# Editing a minibinder against a GCN5-related N-acetyltransferase

The target is a GCN5-related N-acetyltransferase from Ruminiclostridium, possibly a single domain of the protein.

Target sequence: MENINIRPIKETDIPVIAEFEKEICIISFGDTAVTDLDVHQKKLLKSHKKNPEGMFVLTVHEKVAGWLWMDEKINFLTNEKYINFRSFYIEKNFQGSELSVKLMEFAMEFCKSVQANMVVGKVYIDNISMRALYKKFGFKPTHLTMEYKFD

Starting binder, a 91-residue miniprotein: GLTKEEREELYKELDDDLKDDLEELLEDFKNQLYMHPDKDELVEATKKQYEKLLEEFREEVMKEEDVDEDDLEEIMEKYAEKFFEELKSYQ

Computed backbone of the complex, before any changes:
Amino acid sequence: MENINIRPIKETDIPVIAEFEKEICIISFGDTAVTDLDVHQKKLLKSHKKNPEGMFVLTVHEKVAGWLWMDEKINFLTNEKYINFRSFYIEKNFQGSELSVKLMEFAMEFCKSVQANMVVGKVYIDNISMRALYKKFGFKPTHLTMEYKFD
Amino acid sequence: GLTKEEREELYKELDDDLKDDLEELLEDFKNQLYMHPDKDELVEATKKQYEKLLEEFREEVMKEEDVDEDDLEEIMEKYAEKFFEELKSYQ
């Protein structure tokens, strides 16, 4: 796959990224997902103004095909820097390709470049492909959230 | 200066911004619960982060916006009880 580039987002990317955030929400929450694009766009615009450094897109022939959102965080007890993977998404038409590996390789290099002590991410338990990607890169699960719903 | 409508929009925007910042702080706290199991120590450290967040929010707003200080304090106090009650629920 040729003409692959990973770059910081531009404000003109935000409408497409908002579509990706909606799709991520649907994958994780189904019927209760936030689907209003204006809600996603407002949050993305605010976050881009506040902390643009961890917001990237992956392009194929200059068309946005993937999205990476990393938060730089401080451990409140140790003051050590860690990275939180907030969003990691490859558009459906490119899923099952090398793009997810390239985006994760970029993400891991970014974490090293900012001297993060640790990187963490959450993944919906039925998102098998993302869990496999985490495992490929050496991530280890540490906790499971268990729930029981009464009515 | 600002019209009445513009001031009301500003105060709503400030309220929304603070709410979002506090939700993010709480999410950071929850994520860090799984990094080390000392919940009491983490709650106390998070309370310090809360006070720092409010101080920074106040300073930024007073520098950048035409806002009555008493009105800003009212906005900042609105969420305190709920935030600390949620922290306590993890102990």
């Amino acid at each position: 796959m040729e003409n692959i580039n990973i770059r910081p987002i531009k404000e003109t990317d935000i409408p497409v990224i908002a579509e990706f955030e909606k799709e991520i929400c649907i994958i994780s929450f189904g019927d209760t997902a936030v689907t209003d694009l204006d809600v996603h766009q407002k949050k993305l615009l605010k976050s881009h103004k506040k902390n643009p450094e961890g917001m990237f897109v992956l392009t194929v022939h200059e068309k946005v095909a993937g999205w990476l959102w990393m938060d730089e965080k401080i451990n409140f007890l140790t003051n050590e820097k860690y990275i939180n993977f907030r969003s990691f998404y490859i558009e459906k038409n490119f899923q099952g390709s090398e793009l997810s590996v390239k985006l994760m390789e970029f993400a891991m290099e970014f974490c090293k470049s900012v001297q993060a002590n640790m990187v963490v991410g959450k993944v919906y338990i039925d998102n098998i492909s993302m869990r496999a990607l985490y495992k490929k890169f050496g991530f280890k699960p540490t906790h499971l959230t268990m729930e029981y719903k009464f009515d | 200066g600002l019209t009445k409508e513009e001031r009301e929009e500003l105060y709503k925007e400030l309220d929304d911004d603070l709410k979002d910042d506090l939700e993010e702080l709480l999410e950071d706290f929850k994520n860090q619960l799984y990094m080390h199991p000392d919940k009491d120590e983490l709650v106390e450290a998070t309370k310090k982060q809360y006070e720092k967040l409010l101080e920074e929010f106040r300073e930024e707003v007073m520098k950048e916006e035409d806002v009555d200080e008493d009105d800003l304090e009212e906005i900042m106090e609105k969420y305190a009880e709920k935030f600390f009650e949620e922290l306590k629920s993890y102990q």

The site centers on the target's strand residues K73 to N75 and the loop residues F76 and L77, with Y82, M118, K122 and H143 nearby and the helix residues K46 and K50 further along. The binder meets it with its first two helices. All structures and outcomes here are computed, not measured, so read every effect on binding as a prediction.

Each step edits the current lead, the best design so far, and is compared with it.

## Step 1. Y34F and A45K

Y34, in the binder's first helix, rests against target H143, and A45, in its second, against target F76. What happens when one loses its hydroxyl and the other becomes lysine?

Prediction: The pair is predicted to be severely damaging and is dropped. The model cannot place this binder with confidence. A long, charged side chain may fit poorly beside F76, though the two edits cannot be separated here.

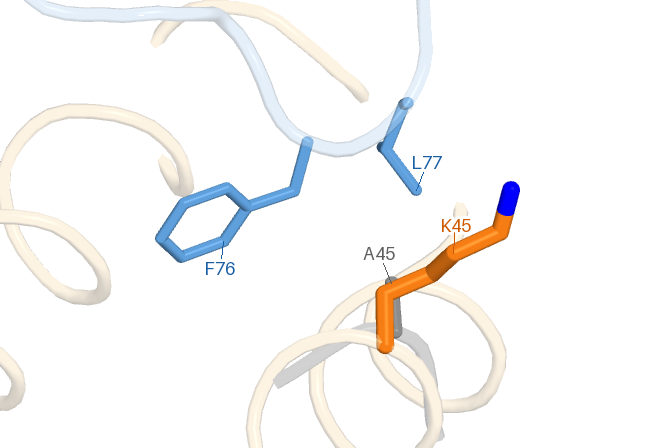
A45K beside target F76 and L77, with the old side chain gray, the new one orange and target residues blue. These views use one predicted model apiece and draw its polar contacts as dashes; a bond that most other predictions lack is treated as absent in the text.

## Step 2. Q32S

Binder Q32, in helix 1, hydrogen-bonds to the target's I74 and F76 backbone and to Y82, while packing against N75, F76 and Y82. Can the smaller serine stand in?

Prediction: This design is far less likely to bind, by the model, so Q32 stays. No reliable complex emerges. Serine is polar, but probably too short to reach glutamine's partners or fill the space between them.

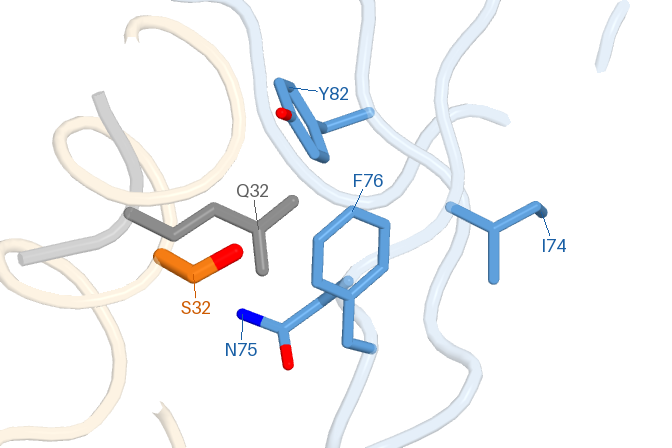
Q32S with target I74, N75, F76 and Y82.

## Step 3. A45D

The binder's A45 sets its methyl group against target F76. How does aspartate fare there?

Prediction: A large predicted loss, and alanine remains. The binding arrangement again becomes uncertain, this time from a lone edit. The likely cost is pushing a larger, charged group, which prefers water, against a hydrophobic ring.

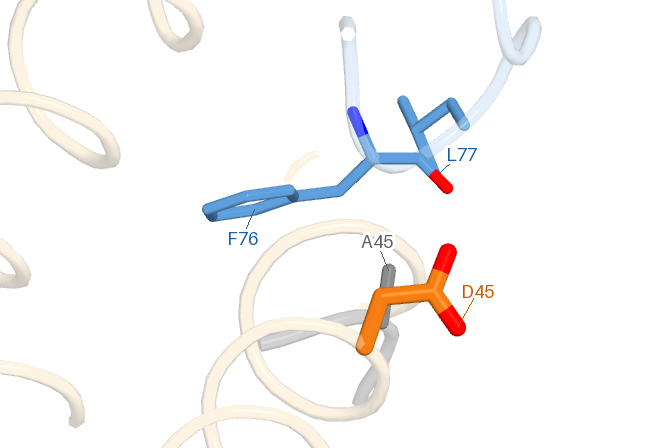
A45D with target F76 and L77.

## Step 4. H36N

H36 sits in the loop between the binder's first two helices and has no consistent contact with the target. Does swapping it for asparagine matter?

Prediction: The edit is predicted to be advantageous, and H36N enters the current lead. N36 packs against target L77. The smaller side chain may let the binder's loop settle closer to that leucine.

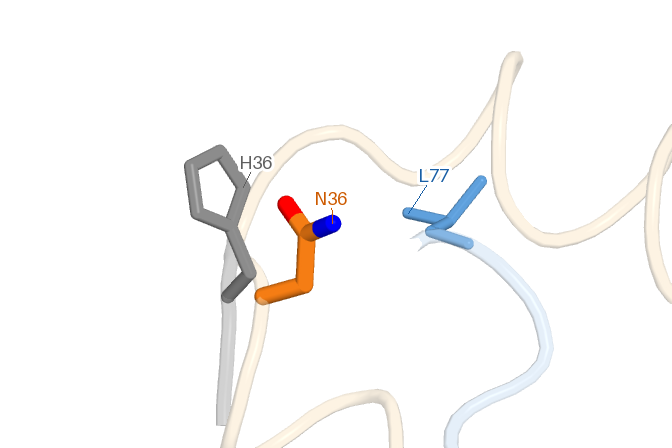
H36N with target L77.

## Step 5. D38N

D38, in the same binder loop, also lacks a lasting target contact. What does removing its charge do?

Prediction: The change is predicted to be harmless but brings no clear gain, so it is not kept. N38 also stays clear of the target, which probably explains why the charge matters little.

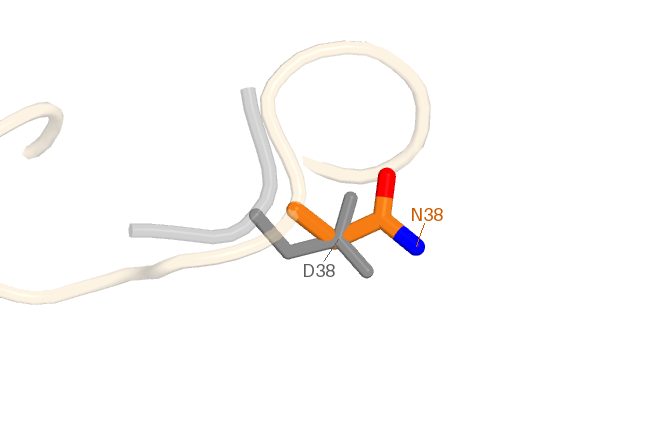
D38N, with no target residue close enough to be drawn.

## Step 6. E24L

Binder E24, in helix 1, forms a salt bridge with target K73, and in the starting model also lies near the like-charged target D71. Is leucine a good trade?

Prediction: The variant is expected to be a weaker binder, and E24 stays. L24 only grazes target R86. A hydrophobic side chain probably suits this charged patch poorly, giving up an acidic group for almost no packing.

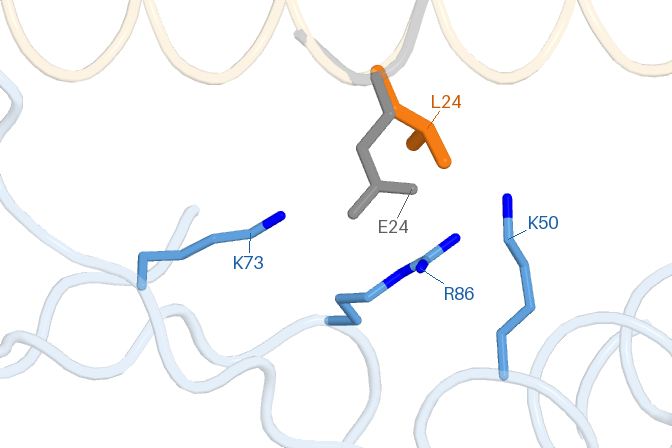
E24L with target K50, K73 and R86.

## Step 7. L25D and E27G

In the binder's first helix, L25 packs against target F76 and E27 pairs with target K122. What follows from aspartate at 25 and glycine at 27?

Prediction: Together they are predicted to be harmful and are discarded. D25 hardly reaches F76, G27 has no regular partner, and binder L42 loses its hold on target F76 and L77. Thinner hydrophobic cover, the missing salt bridge and glycine's tendency to loosen helices could all contribute.

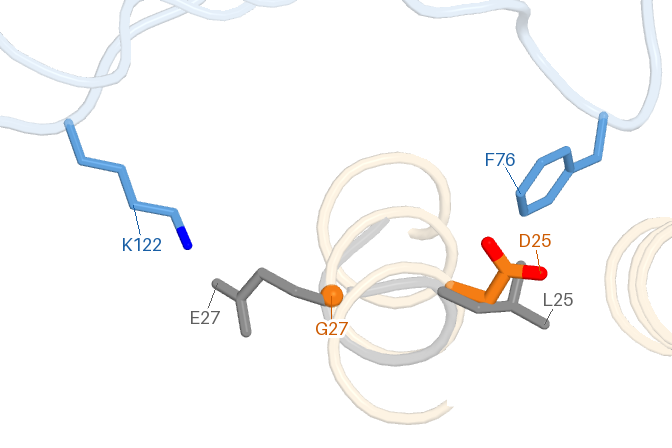
L25D and E27G with target F76 and K122.

## Step 8. L42I and Q49I

In the binder's second helix, L42 touches target F76 and L77, and Q49 touches F76. How do isoleucines do in both places?

Prediction: The model makes this design much less likely to bind, and the current lead stands. Both isoleucines keep the old partners. Binder N36 gains a hydrogen bond to target N75, while binder A45 loses touch with F76. These shifts hardly explain so large a drop, though isoleucine's branch near the backbone may alter how the helix sits.

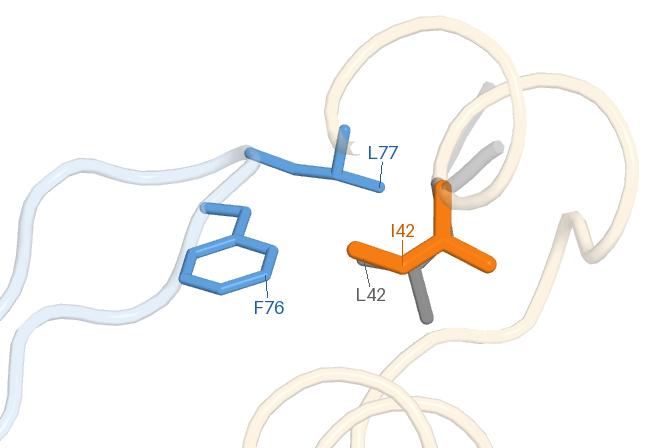
L42I with target F76 and L77.

## Step 9. N31Q and E41A

Binder N31, in helix 1, hydrogen-bonds to target K122, and binder E41, in helix 2, lies against target L77. What comes of lengthening the first and trimming the second?

Prediction: A predicted gain, and both edits join H36N in the current lead. Q31 trades K122 for hydrogen bonds to target Y82 and N84, and packs against Y82 and V120. A41 still touches L77. Glutamine's extra reach and the removal of a charge beside leucine are both plausible benefits, but neither is tested alone.

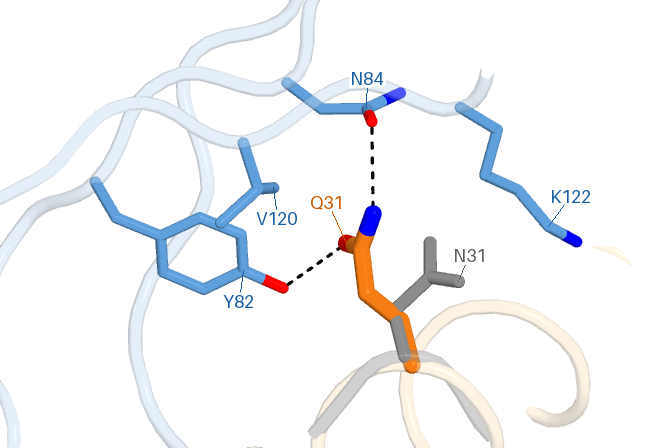
N31Q with target Y82, N84, V120 and K122.

## Step 10. E24D and F29H

In the binder's first helix, E24 bridges to target K73 and F29 just brushes target F76. What is the effect of a shorter acid and a more polar ring?

Prediction: The pair is predicted to be tolerated, with no clear benefit, and is not adopted. D24 makes no consistent contact, H29 remains marginal, and binder N36 bonds to target N75. The salt bridge from position 24 thus looks dispensable here, so leucine's trouble in step 6 may have been its hydrophobicity or lack of charge.

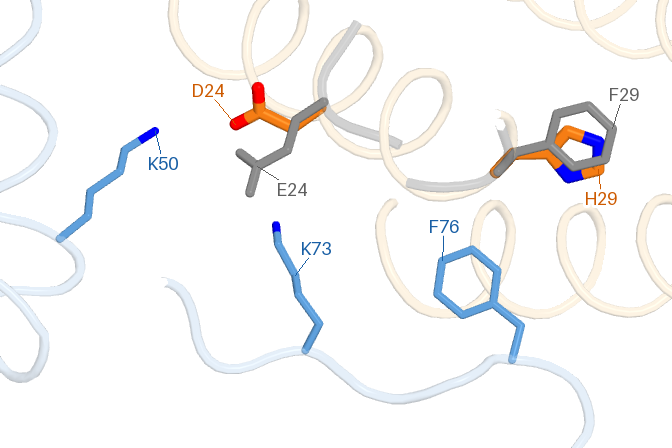
E24D and F29H with target K50, K73 and F76.

## Step 11. Q31Y and Q32H

Binder Q31 hydrogen-bonds to target Y82 and N84, while Q32 bonds to Y82 and the backbone of I74 and F76. Can ring side chains take over?

Prediction: This version is expected to be a far weaker binder, so both glutamines stay. Y31 still packs against Y82 and V120 but loses its hydrogen bonds. H32 keeps its packing and the Y82 bond, but not the backbone bonds. Binder M35 also leaves target V120, and A41 and A45 leave target L77. Rigid rings probably cannot match the amides' geometry, though either edit could be responsible.

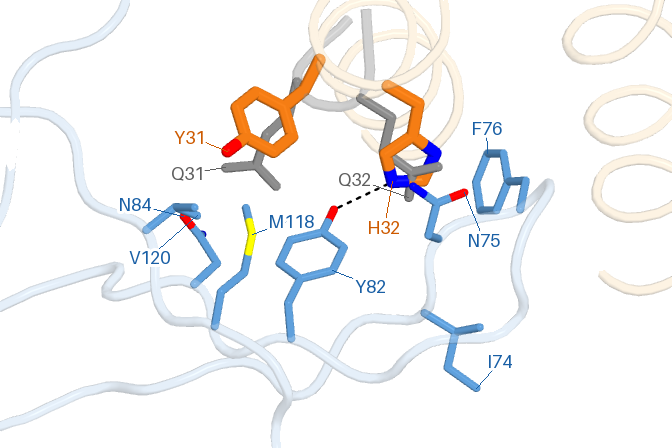
Q31Y and Q32H with target I74, N75, F76, Y82, N84, M118 and V120.

## Step 12. M35F

M35, near the end of the binder's first helix, now lies against target Y82, M118 and V120. How does phenylalanine compare?

Prediction: Expected binding is about the same, and methionine is retained. F35 packs against Y82 and M118 but not V120. Binder A45 loses target L77, and N36 bonds to target N75. This patch seems to accept either hydrophobic shape.

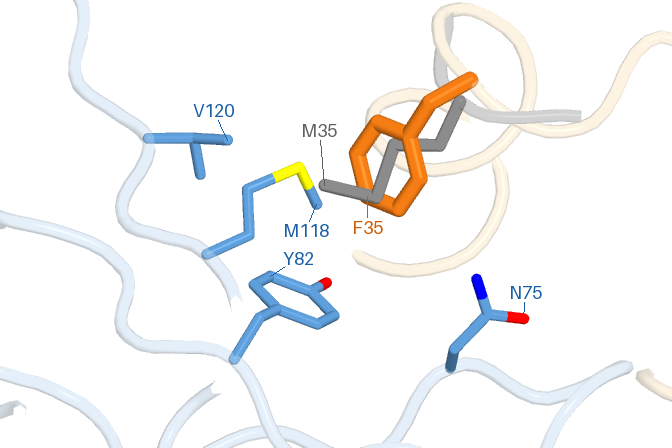
M35F with target N75, Y82, M118 and V120.

## Step 13. D20P and Q32A

In helix 1, binder D20 forms a salt bridge with target K46, and Q32 bonds to target Y82 and the I74 and F76 backbone. What do proline and alanine do in their places?

Prediction: They are predicted to be very harmful and are rejected. The model finds no trustworthy placement. Alanine cannot make glutamine's hydrogen bonds, echoing step 2, but proline also removes a charge and may kink the helix.

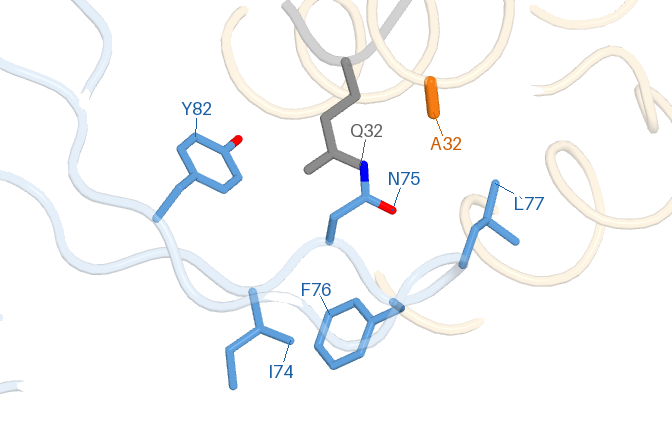
Q32A with target I74, N75, F76, L77 and Y82.

## Step 14. D16E and M76L

Neither D16, in the binder's first helix, nor M76, in its third, regularly touches the target. Do these conservative edits register?

Prediction: The model shows neither a clear gain nor a loss, and the current lead is unchanged. The longer E16 forms a salt bridge with target K42, binder L76 stays out of contact, and binder N36 bonds to target N75. An ion pair at the rim may add little because water competes for both charges.

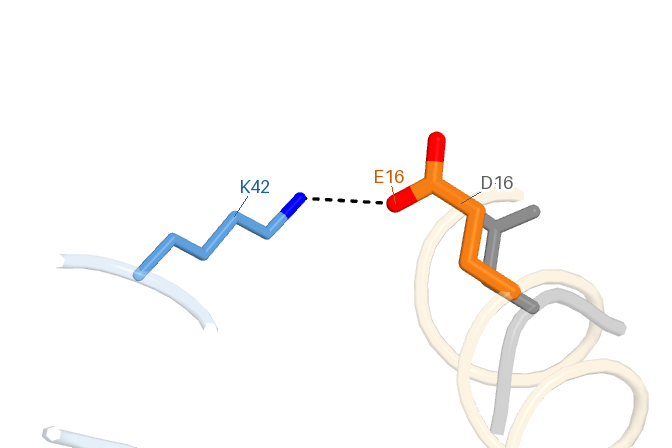
D16E with target K42.

## Step 15. D20V and A45I

Binder D20 pairs with target K46, and binder A45 now nestles against both F76 and L77 of the target. How do branched hydrophobic residues serve here?

Prediction: The combination is predicted to be damaging and is set aside. V20 has no steady partner. I45 still touches F76 and L77, but binder T46 loses F76, while N36 bonds to target N75. The missing salt bridge, crowding at 45 or both may be the cause.

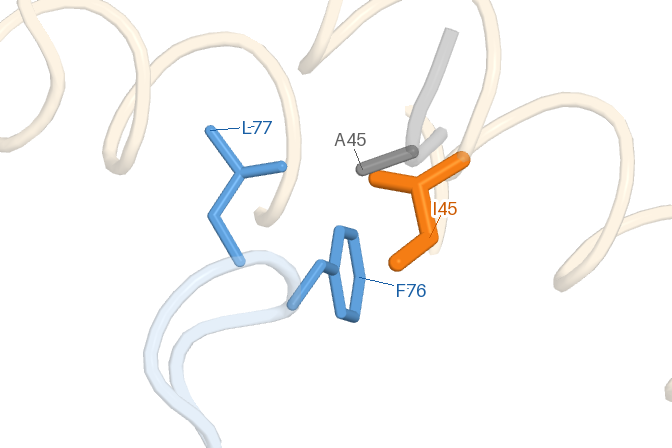
A45I with target F76 and L77.

## Step 16. D28N

Binder D28, in helix 1, packs against target K73 and F76 and forms a salt bridge with K73. What changes with a neutral side chain of nearly the same shape?

Prediction: Binding is expected to be weaker, so D28 stays. N28 preserves the packing, but the salt bridge becomes a hydrogen bond. With shape largely conserved, the charge itself probably matters.

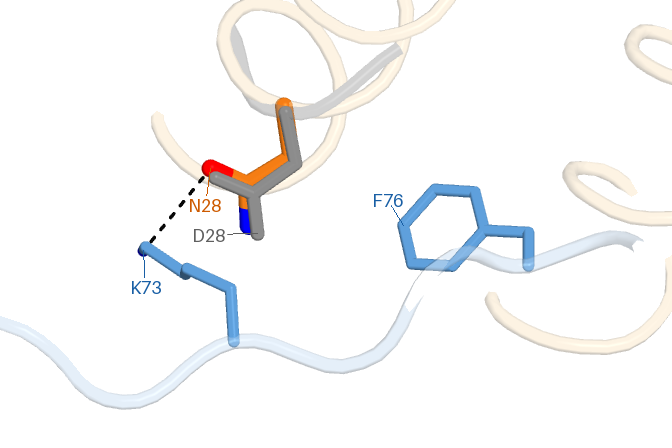
D28N with target K73 and F76.

## Step 17. Y34N

Binder Y34 leans on target H143. What if its ring gives way to a small amide?

Prediction: The edit is predicted to be tolerated, without improvement, and is not carried forward. N34 still touches H143, and binder N36 bonds to target N75. The ring appears unnecessary, which hints that A45K was the larger problem in step 1.

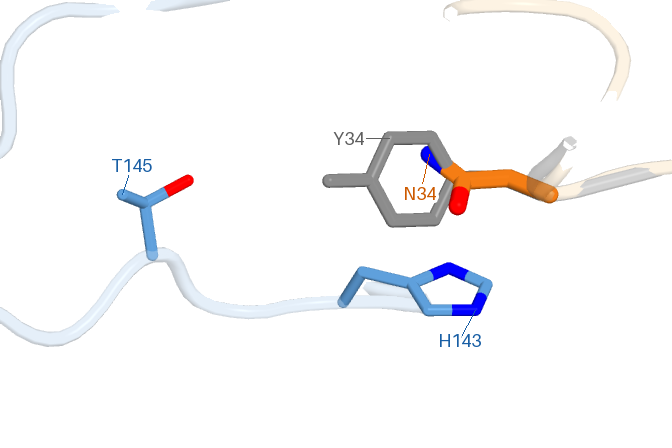
Y34N with target H143 and T145.

## The resulting design

The best design is the one from step 9, carrying N31Q, H36N and E41A. It is predicted to be a much stronger binder than the start, with a confidently modeled interface.

Final sequence: GLTKEEREELYKELDDDLKDDLEELLEDFKQQLYMNPDKDALVEATKKQYEKLLEEFREEVMKEEDVDEDDLEEIMEKYAEKFFEELKSYQ

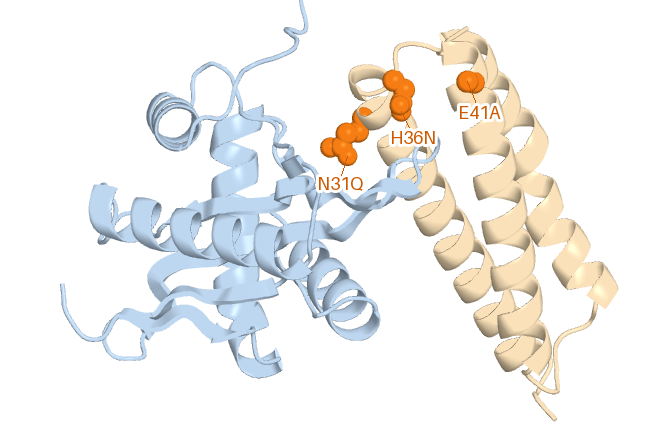
The whole final complex, with the target pale blue, the binder pale orange and side chains that differ from the start as orange spheres.

## What this target wants

The predictions favor a close wrap around target F76 and L77, supplied by binder L25, A41, L42, A45, T46 and Q49, with N36 in the loop. Keep position 45 small and uncharged. Designs with aspartate at 25, or isoleucines at 42 and 49, fare worse, though those edits are only tested in pairs.

Beside that loop, the model favors glutamine at binder 32, bonding to the target's backbone and Y82; every design replacing it suffers a large predicted loss. Glutamine at 31, reaching target Y82 and N84, is favored in combination with A41. Position 35 accepts methionine or phenylalanine against target Y82 and M118, and position 34 is permissive.

Along the target's lysines, the predictions favor acidic residues: binder D28 most clearly, facing K73, along with either acid at 24, D17 and D20 facing K46, and D21 facing K50. Avoid hydrophobic replacements in this stretch, and be wary of proline or glycine within the helix. Finally, an added contact need not mean a predicted gain: the bond from binder N36 to target N75 appears in both neutral and weaker designs.